# Interface swaps in a minibinder against a Streptomyces PqqD family protein

Target sequence: MSDSAQLPAARVPRIPLNVRLRRHRGRHLAIGYEHALELSETAVFIWQRVDGRTDVATLAEAVSAEYGIGADEAAADVLELLQELAGHQLLVWEDQDGGAPA

Starting 93-residue binder: EEEKEEEEEEEEEIRLQFMFIVDDVSEELDIDIEILFRILRAVVRVIRRMFRNGEIELGDQWEAVKRVIREVLEEFDVDPDEFLDLFERRIRQ

A model of the two together, with the target as the first chain:
Amino acid sequence: MSDSAQLPAARVPRIPLNVRLRRHRGRHLAIGYEHALELSETAVFIWQRVDGRTDVATLAEAVSAEYGIGADEAAADVLELLQELAGHQLLVWEDQDGGAPA
Amino acid sequence: EEEKEEEEEEEEEIRLQFMFIVDDVSEELDIDIEILFRILRAVVRVIRRMFRNGEIELGDQWEAVKRVIREVLEEFDVDPDEFLDLFERRIRQ
């Protein structure tokens, strides 16, 4: 049953210790060992709030409040960013360690 | 066993230390990001190999890291002496 591991709003993202946010020639970059991803200002806002203890739903509430957009739209935007970061090994999900029972 | 787990944690700490210094020096010298990634991969590889071989003295690791940094920078025609001078200053800080 895969739905428990992948339901998006309860997942908690964390920035790996080897990943750093850096300004390079006027651009914001999340930089890991092998990949970098340019971050928009909205992406930086989200990234700076990823602390390994804040779930996607809470991050989306912050985006919704800051940018005046609906909760569902904010959640989709947050999740899209976090999944892109994870695909580049620039972010991990806390529950991936887990042995959380289904 | 317990010694292997401690060595893996120590290895990660050493890799992070060198990575942050390499990144800081690269930013100061405006090193191209492709070159930065080549350096980082070389540093990770040499540290992993040294730990696998039981070479855990920090001074030996510093010399090995400096050697691979020099090799990468020379491949890209970047002045390794300036980079390594800053690298050494950051280590001593």

The target site comprised strands carrying R20, R22, H24, L29, I31 and A36, and loops carrying L17, N18, R25 and G32 to H35. On binder helix 1, L16 and M19 lay against target N18, while D23 formed salt bridges with R20 and R22. Binder loop residue D30 paired with R25, and helix 2 set I33, F37 and V44 against the target stretch from L29 to A36.

All structures and binding effects were computed, not measured. Each design carried several binder swaps and was compared with the baseline, the best design so far.

## The helices and the target loops

Design 1 swapped E to S at position 12, L to Y at 40 and R to L at 41. The predicted outcome for target engagement was a loss. Binder L40 and R41 had only grazed the target's Y33 loop, and E12 had no stable partner. The variant could not be placed reliably, so the contacts offered no explanation.

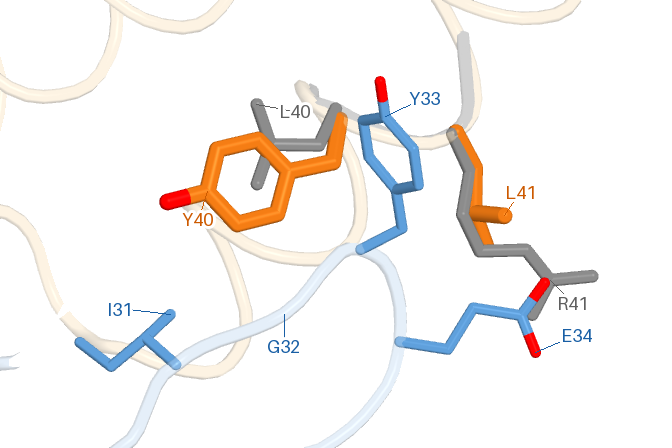
Y40 and L41 overlaid on the baseline pose near target I31 to E34, with old side chains gray, new ones orange and target residues blue. Here and below, any dashes link polar atoms that lie close in one sampled model; the text counts only contacts that most of the models share.

Design 2 swapped R to V at position 15, L to I at 16 and D to P at 30. Modelling suggested poorer binding. Binder L16 had rested on target L17 and N18, and R15 had brushed Y33. No dependable pose emerged, but proline could not supply the charge that had paired D30 with target R25.

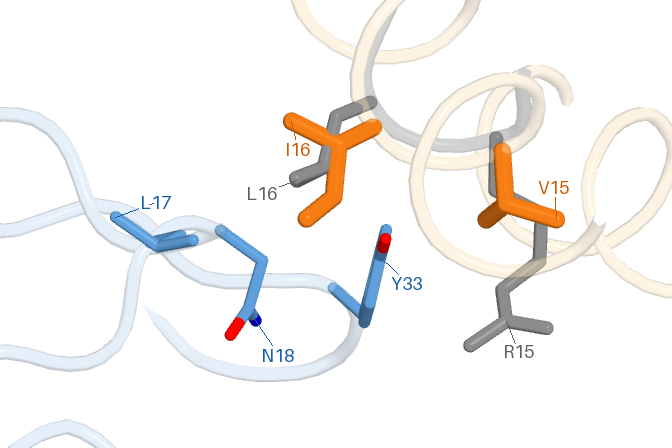
Swaps to I16 and V15 overlaid on the baseline pose beside target L17, N18 and Y33.

Design 3 combined L to F at position 16, S to A at 26, D to I at 30 and L to I at 40. It was predicted to perform worse than the baseline, and its placement was uncertain. Binder S26 and L40 had been marginal contacts, so disturbed packing at 16 or the missing acid at 30 seemed likelier causes.

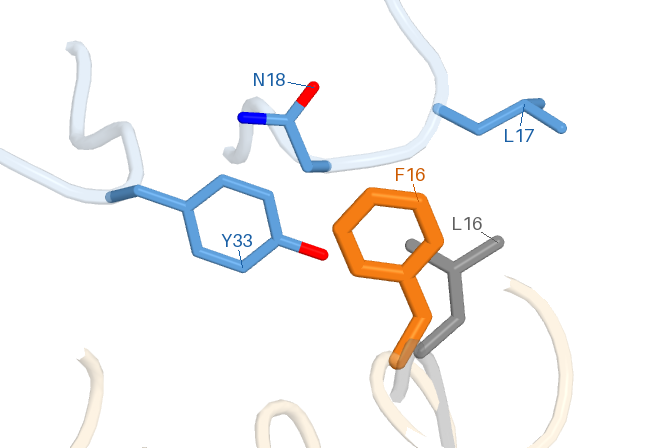
The swap to F16 overlaid on the baseline pose beside target L17, N18 and Y33.

Design 4 swapped L to P at position 16, F to L at 20 and E to L at 27. The computed verdict was worsened binding. Binder F20 had lightly touched target L17 and R20, and E27 had grazed R22; the new contacts were unresolved. Proline lacks a backbone NH and may have distorted helix 1.

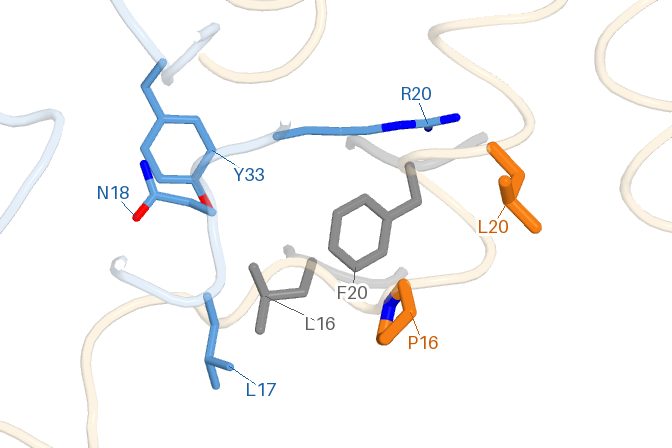
Swaps to P16 and L20 overlaid on the baseline pose near target L17, N18, R20 and Y33.

## The strand face and its arginines

Design 5 swapped E to R at position 8, L to W at 36 and F to L at 37. The predicted outcome was an improvement, and it became the baseline. Where binder L36 had scarcely reached target R22, W36 lay against R22, H24 and I31, plausibly because its broad ring suits both flat and aliphatic side chains. Binder L37 kept the phenylalanine's contacts except target A36, and R8 had no stable partner. Binder D23 gained packing against R22, while D24 and E27 gained salt bridges to it.

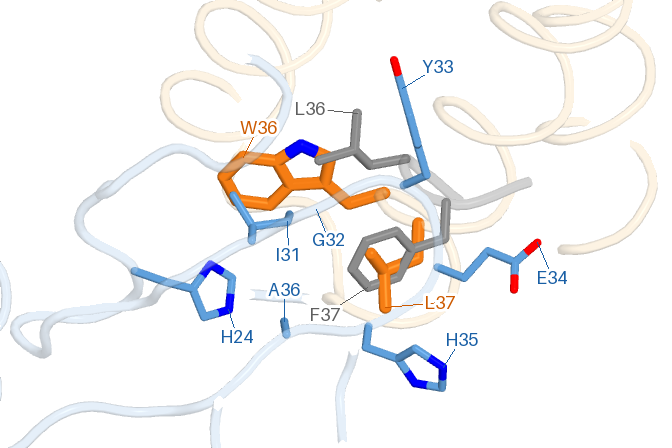
Swaps to L37 and W36 with target H24 and I31 to A36.

Design 6 swapped R to V at position 15, D to V at 24, D to Q at 32 and L to E at 40. Its modelled binding was weaker than the baseline's. V15 replaced a hydrogen bond to target Y33 with packing, and V24 and Q32 gave up salt bridges to R22 and R25. E40 traded contact with target I31 for a bridge to R20, apparently too little compensation. Binder M19, F20 and L37 also lost some packing.

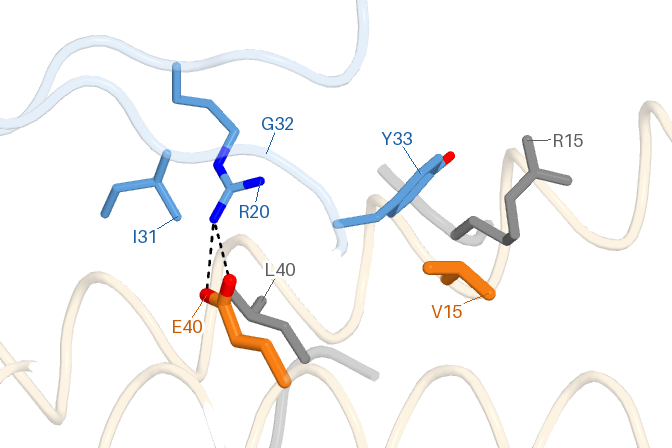
Swaps to E40 and V15 with target R20, I31, G32 and Y33.

Design 7 swapped D to S at position 23, E to Q at 27, D to W at 30 and I to S at 33. Calculation suggested far poorer binding and gave no trustworthy pose. The swaps removed acids paired with target R20, R22 and R25, along with an isoleucine resting on H24 and L29, probably eroding both charge pairing and packing.

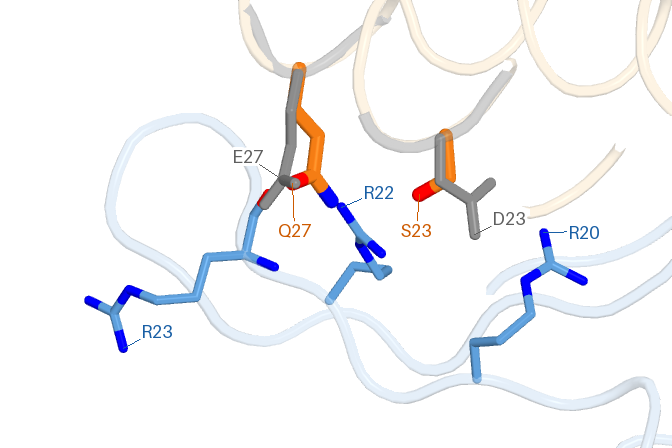
Swaps to S23 and Q27 overlaid on the baseline pose near target R20, R22 and R23.

Design 8 swapped L to H at position 16, M to N at 19, F to R at 20 and L to K at 37. It performed far worse than the baseline in prediction. The original hydrophobic side chains had covered target residues including L17, N18, R20 and I31. The new pose was uncertain, although positive charge facing target R20 may have been repulsive.

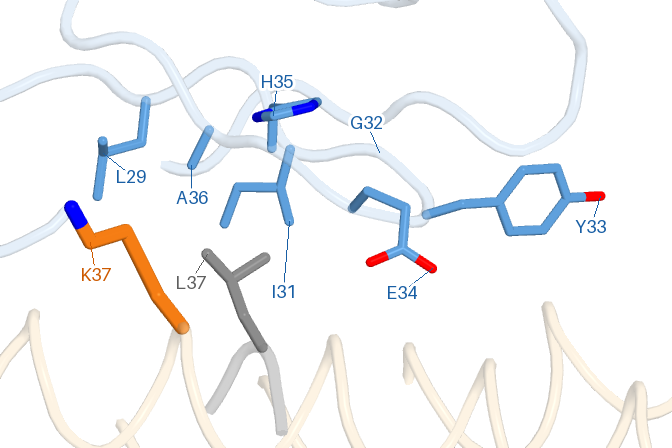
The swap to K37 with target L29 and I31 to A36.

Design 9 swapped D to Q at position 30 and L to H at 37. The verdict was a fall in predicted binding. Q30 lost the aspartate's salt bridge, packing and backbone hydrogen bond with target R25. H37 hydrogen-bonded to the target G32 backbone but no longer packed against E34. The bridges from binder D24 and E27 to R22 also vanished, suggesting a wider disturbance.

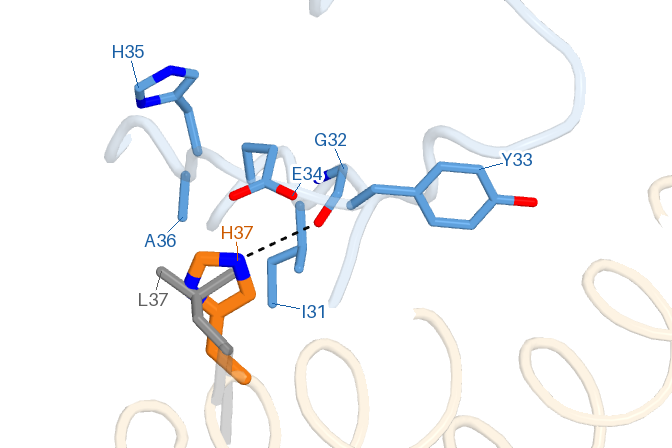
The swap to H37 with target I31 to A36.

Design 10 swapped M to Q at position 19 and D to Y at 24. The computed outcome was a loss of engagement. Q19 added hydrogen bonds to target Y33 and the N18 backbone but left R20. Y24 only skimmed target R22, and the new hydrogen bonds may not have offset the forfeited salt bridge.

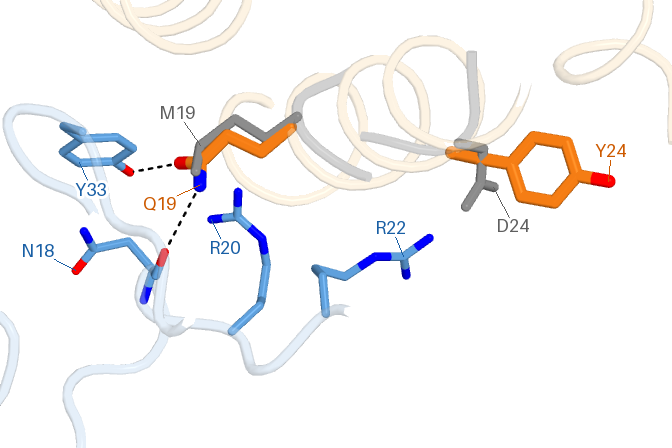
Swaps to Q19 and Y24 with target N18, R20, R22 and Y33.

## The binder loop and its flanks

Design 11 swapped I to M at position 31 and D to E at 32. Modelling suggested better binding, and both swaps were carried forward. Binder I31 had hardly met target H24, whereas M31 made a backbone hydrogen bond to it. E32 preserved the bridge to R25, and binder L37 gained contact with target A36. Because the new bond involved backbone, the benefit may have reflected better seating of the loop.

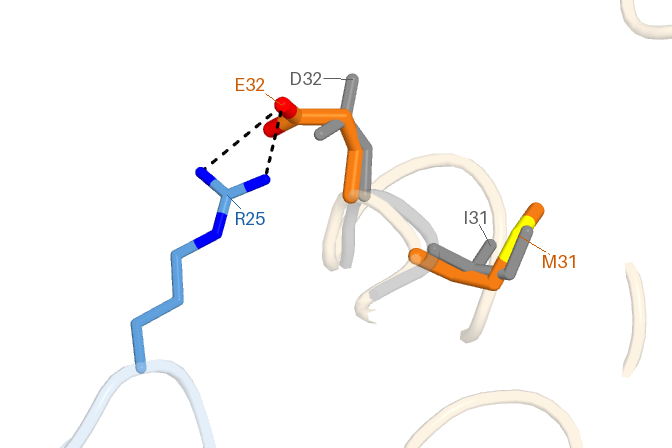
Swaps to M31 and E32 with target R25.

Design 12 swapped E to K at position 12, E to D at 27, D to H at 30 and M to Q at 31. It was predicted to fare far worse than the baseline. Binder E12 had been peripheral, but E27, D30 and M31 had held target R22, R25 and H24, respectively. Without a reliable pose, disruption of this cluster remained an inference.

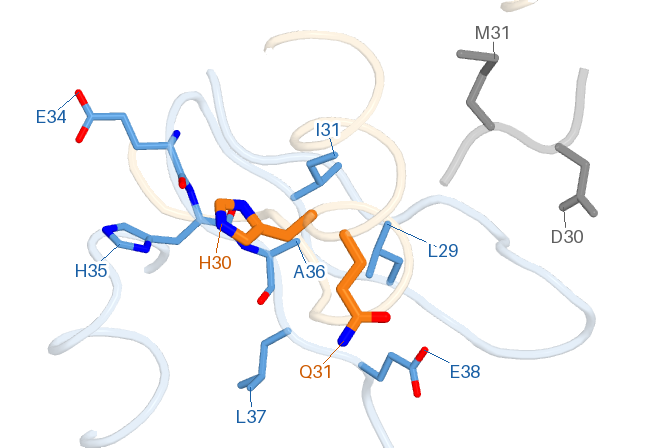
Swaps to Q31 and H30 overlaid on the baseline pose, with target L29, I31 and E34 to E38.

Design 13 swapped M to Q at position 19, E to D at 27 and D to N at 30. By the computed verdict, binding worsened. Q19 kept only target Y33, while D27 still bridged R22 and added a hydrogen bond to H24. Neutral N30 stayed against R25 without a salt bridge. Binder F20 gained contact with N18, but D23 lost its bridge to R20, and L37 and L40 left target I31. Any of these losses could have contributed.

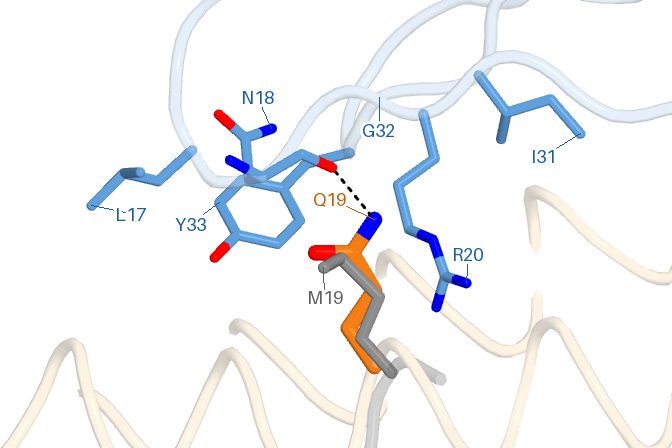
The swap to Q19 with target L17, N18, R20 and I31 to Y33.

## The surface around target I31 and Y33

Design 14 swapped E to V at position 27, I to V at 33 and L to Y at 37. Its expected binding was far weaker than the baseline's. V27 could not bridge target R22, and the shorter V33 kept L29 but lost H24. Y37 hydrogen-bonded to the target E34 backbone but left I31 and A36, and binder L40 also left I31. These losses apparently outweighed new contacts from binder E12 and R15 to target Y33.

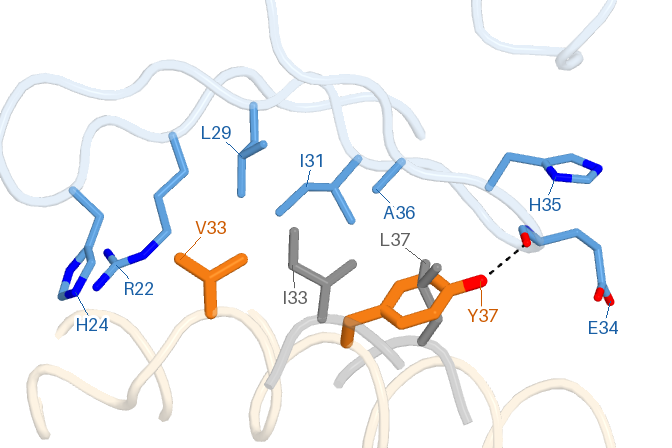
Swaps to Y37 and V33 with target R22, H24, L29, I31 and E34 to A36.

Design 15 swapped L to V at position 16 and E to D at 27. The predicted effect on engagement was a loss. V16 gave up target N18 and only brushed L17. D27 again bridged R22 and bonded to H24 while binder L37 and L40 left target I31. This repeat of design 13 suggested that the shorter acid shifted the binder's seating.

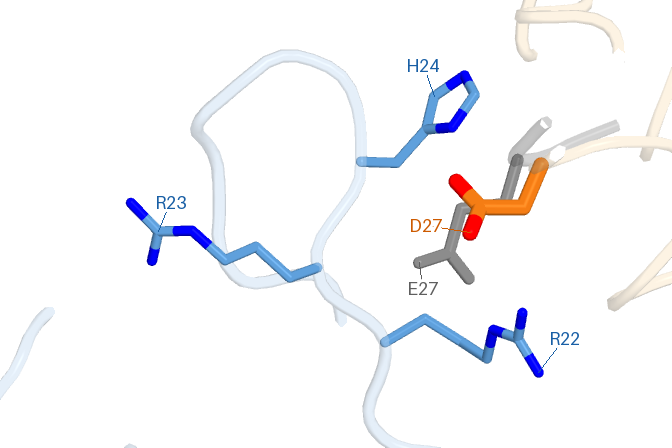
The swap to D27 with target R22, R23 and H24.

Design 16 swapped R to K at position 15, M to S at 19, L to T at 40 and L to R at 86. Calculation pointed to better binding, making this the baseline. Small S19 surrendered the methionine's packing against target N18, R20 and Y33. However, K15 settled against Y33, T40 contacted that ring instead of I31, and binder E12 gained packing and a hydrogen bond there. Binder R41 bonded to the target E34 backbone, while R86 on helix 4 made no lasting contact. Smaller side chains may have let both helices close around Y33, although no swap was isolated.

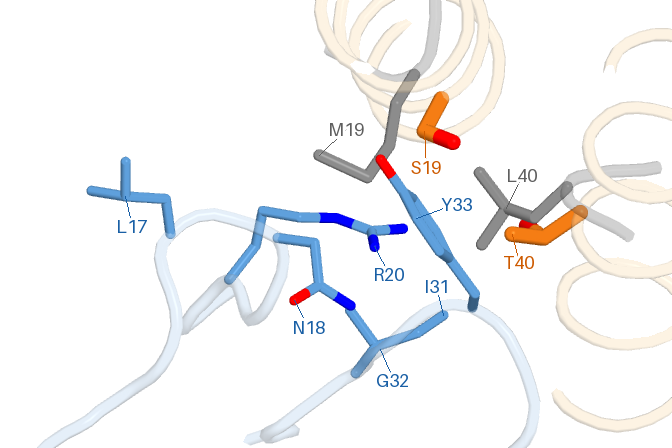
Swaps to T40 and S19 with target L17, N18, R20 and I31 to Y33.

Design 17 swapped L to S at position 16, I to V at 33 and R to I at 45. Its predicted performance was worse than the baseline's. S16 exchanged packing against target N18 for a backbone hydrogen bond to Y33, and V33 again lost H24. Target E34 lost its salt bridges from binder positions 41 and 45, a plausible cost, and its packing with binder L37, which regained A36.

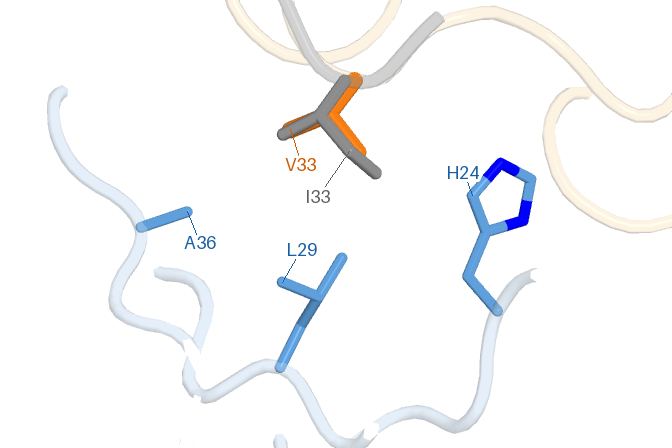
The swap to V33 with target H24, L29 and A36.

## The whole interface

Design 16 was the best overall, with far better predicted binding than the start. It accumulated the swaps of designs 5, 11 and 16.

Final binder sequence: EEEKEEEREEEEEIKLQFSFIVDDVSEELDMEIEIWLRITRAVVRVIRRMFRNGEIELGDQWEAVKRVIREVLEEFDVDPDEFLDRFERRIRQ

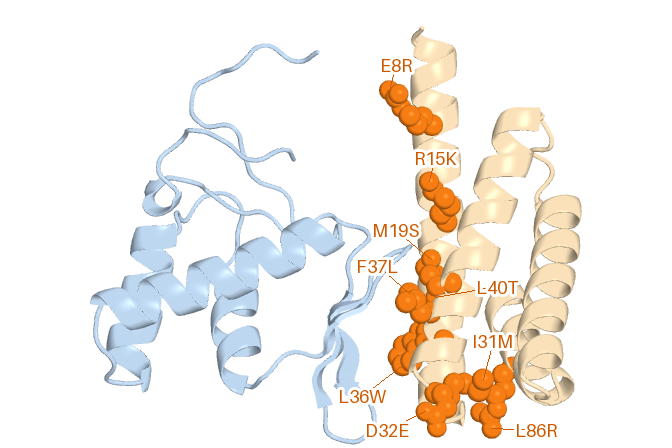
The final complex, with the target pale blue, the binder pale orange and side chains that differ from the start as orange spheres.

Because swaps always came in groups, the preferences of individual positions remained inferences. The predictions favored binder acids facing the target's arginines: D23, D24 and E27 toward the R20 and R22 pair, and D30 and E32 toward R25. They also favored hydrophobic packing, with binder L16 on target N18, F20 on R20, I33 on H24 and L29, a broad W36 across the strands, and L37 on I31. Around target Y33, the preferred combination was binder E12, K15 and V44 with small S19 and T40, while basic R41 and R45 complemented target E34.

The predictions argued against removing the arginine-facing acids, shortening binder E27 or I33, replacing L16, or placing K, H or Y at position 37. New hydrogen bonds did not rescue designs that gave up salt bridges and packing.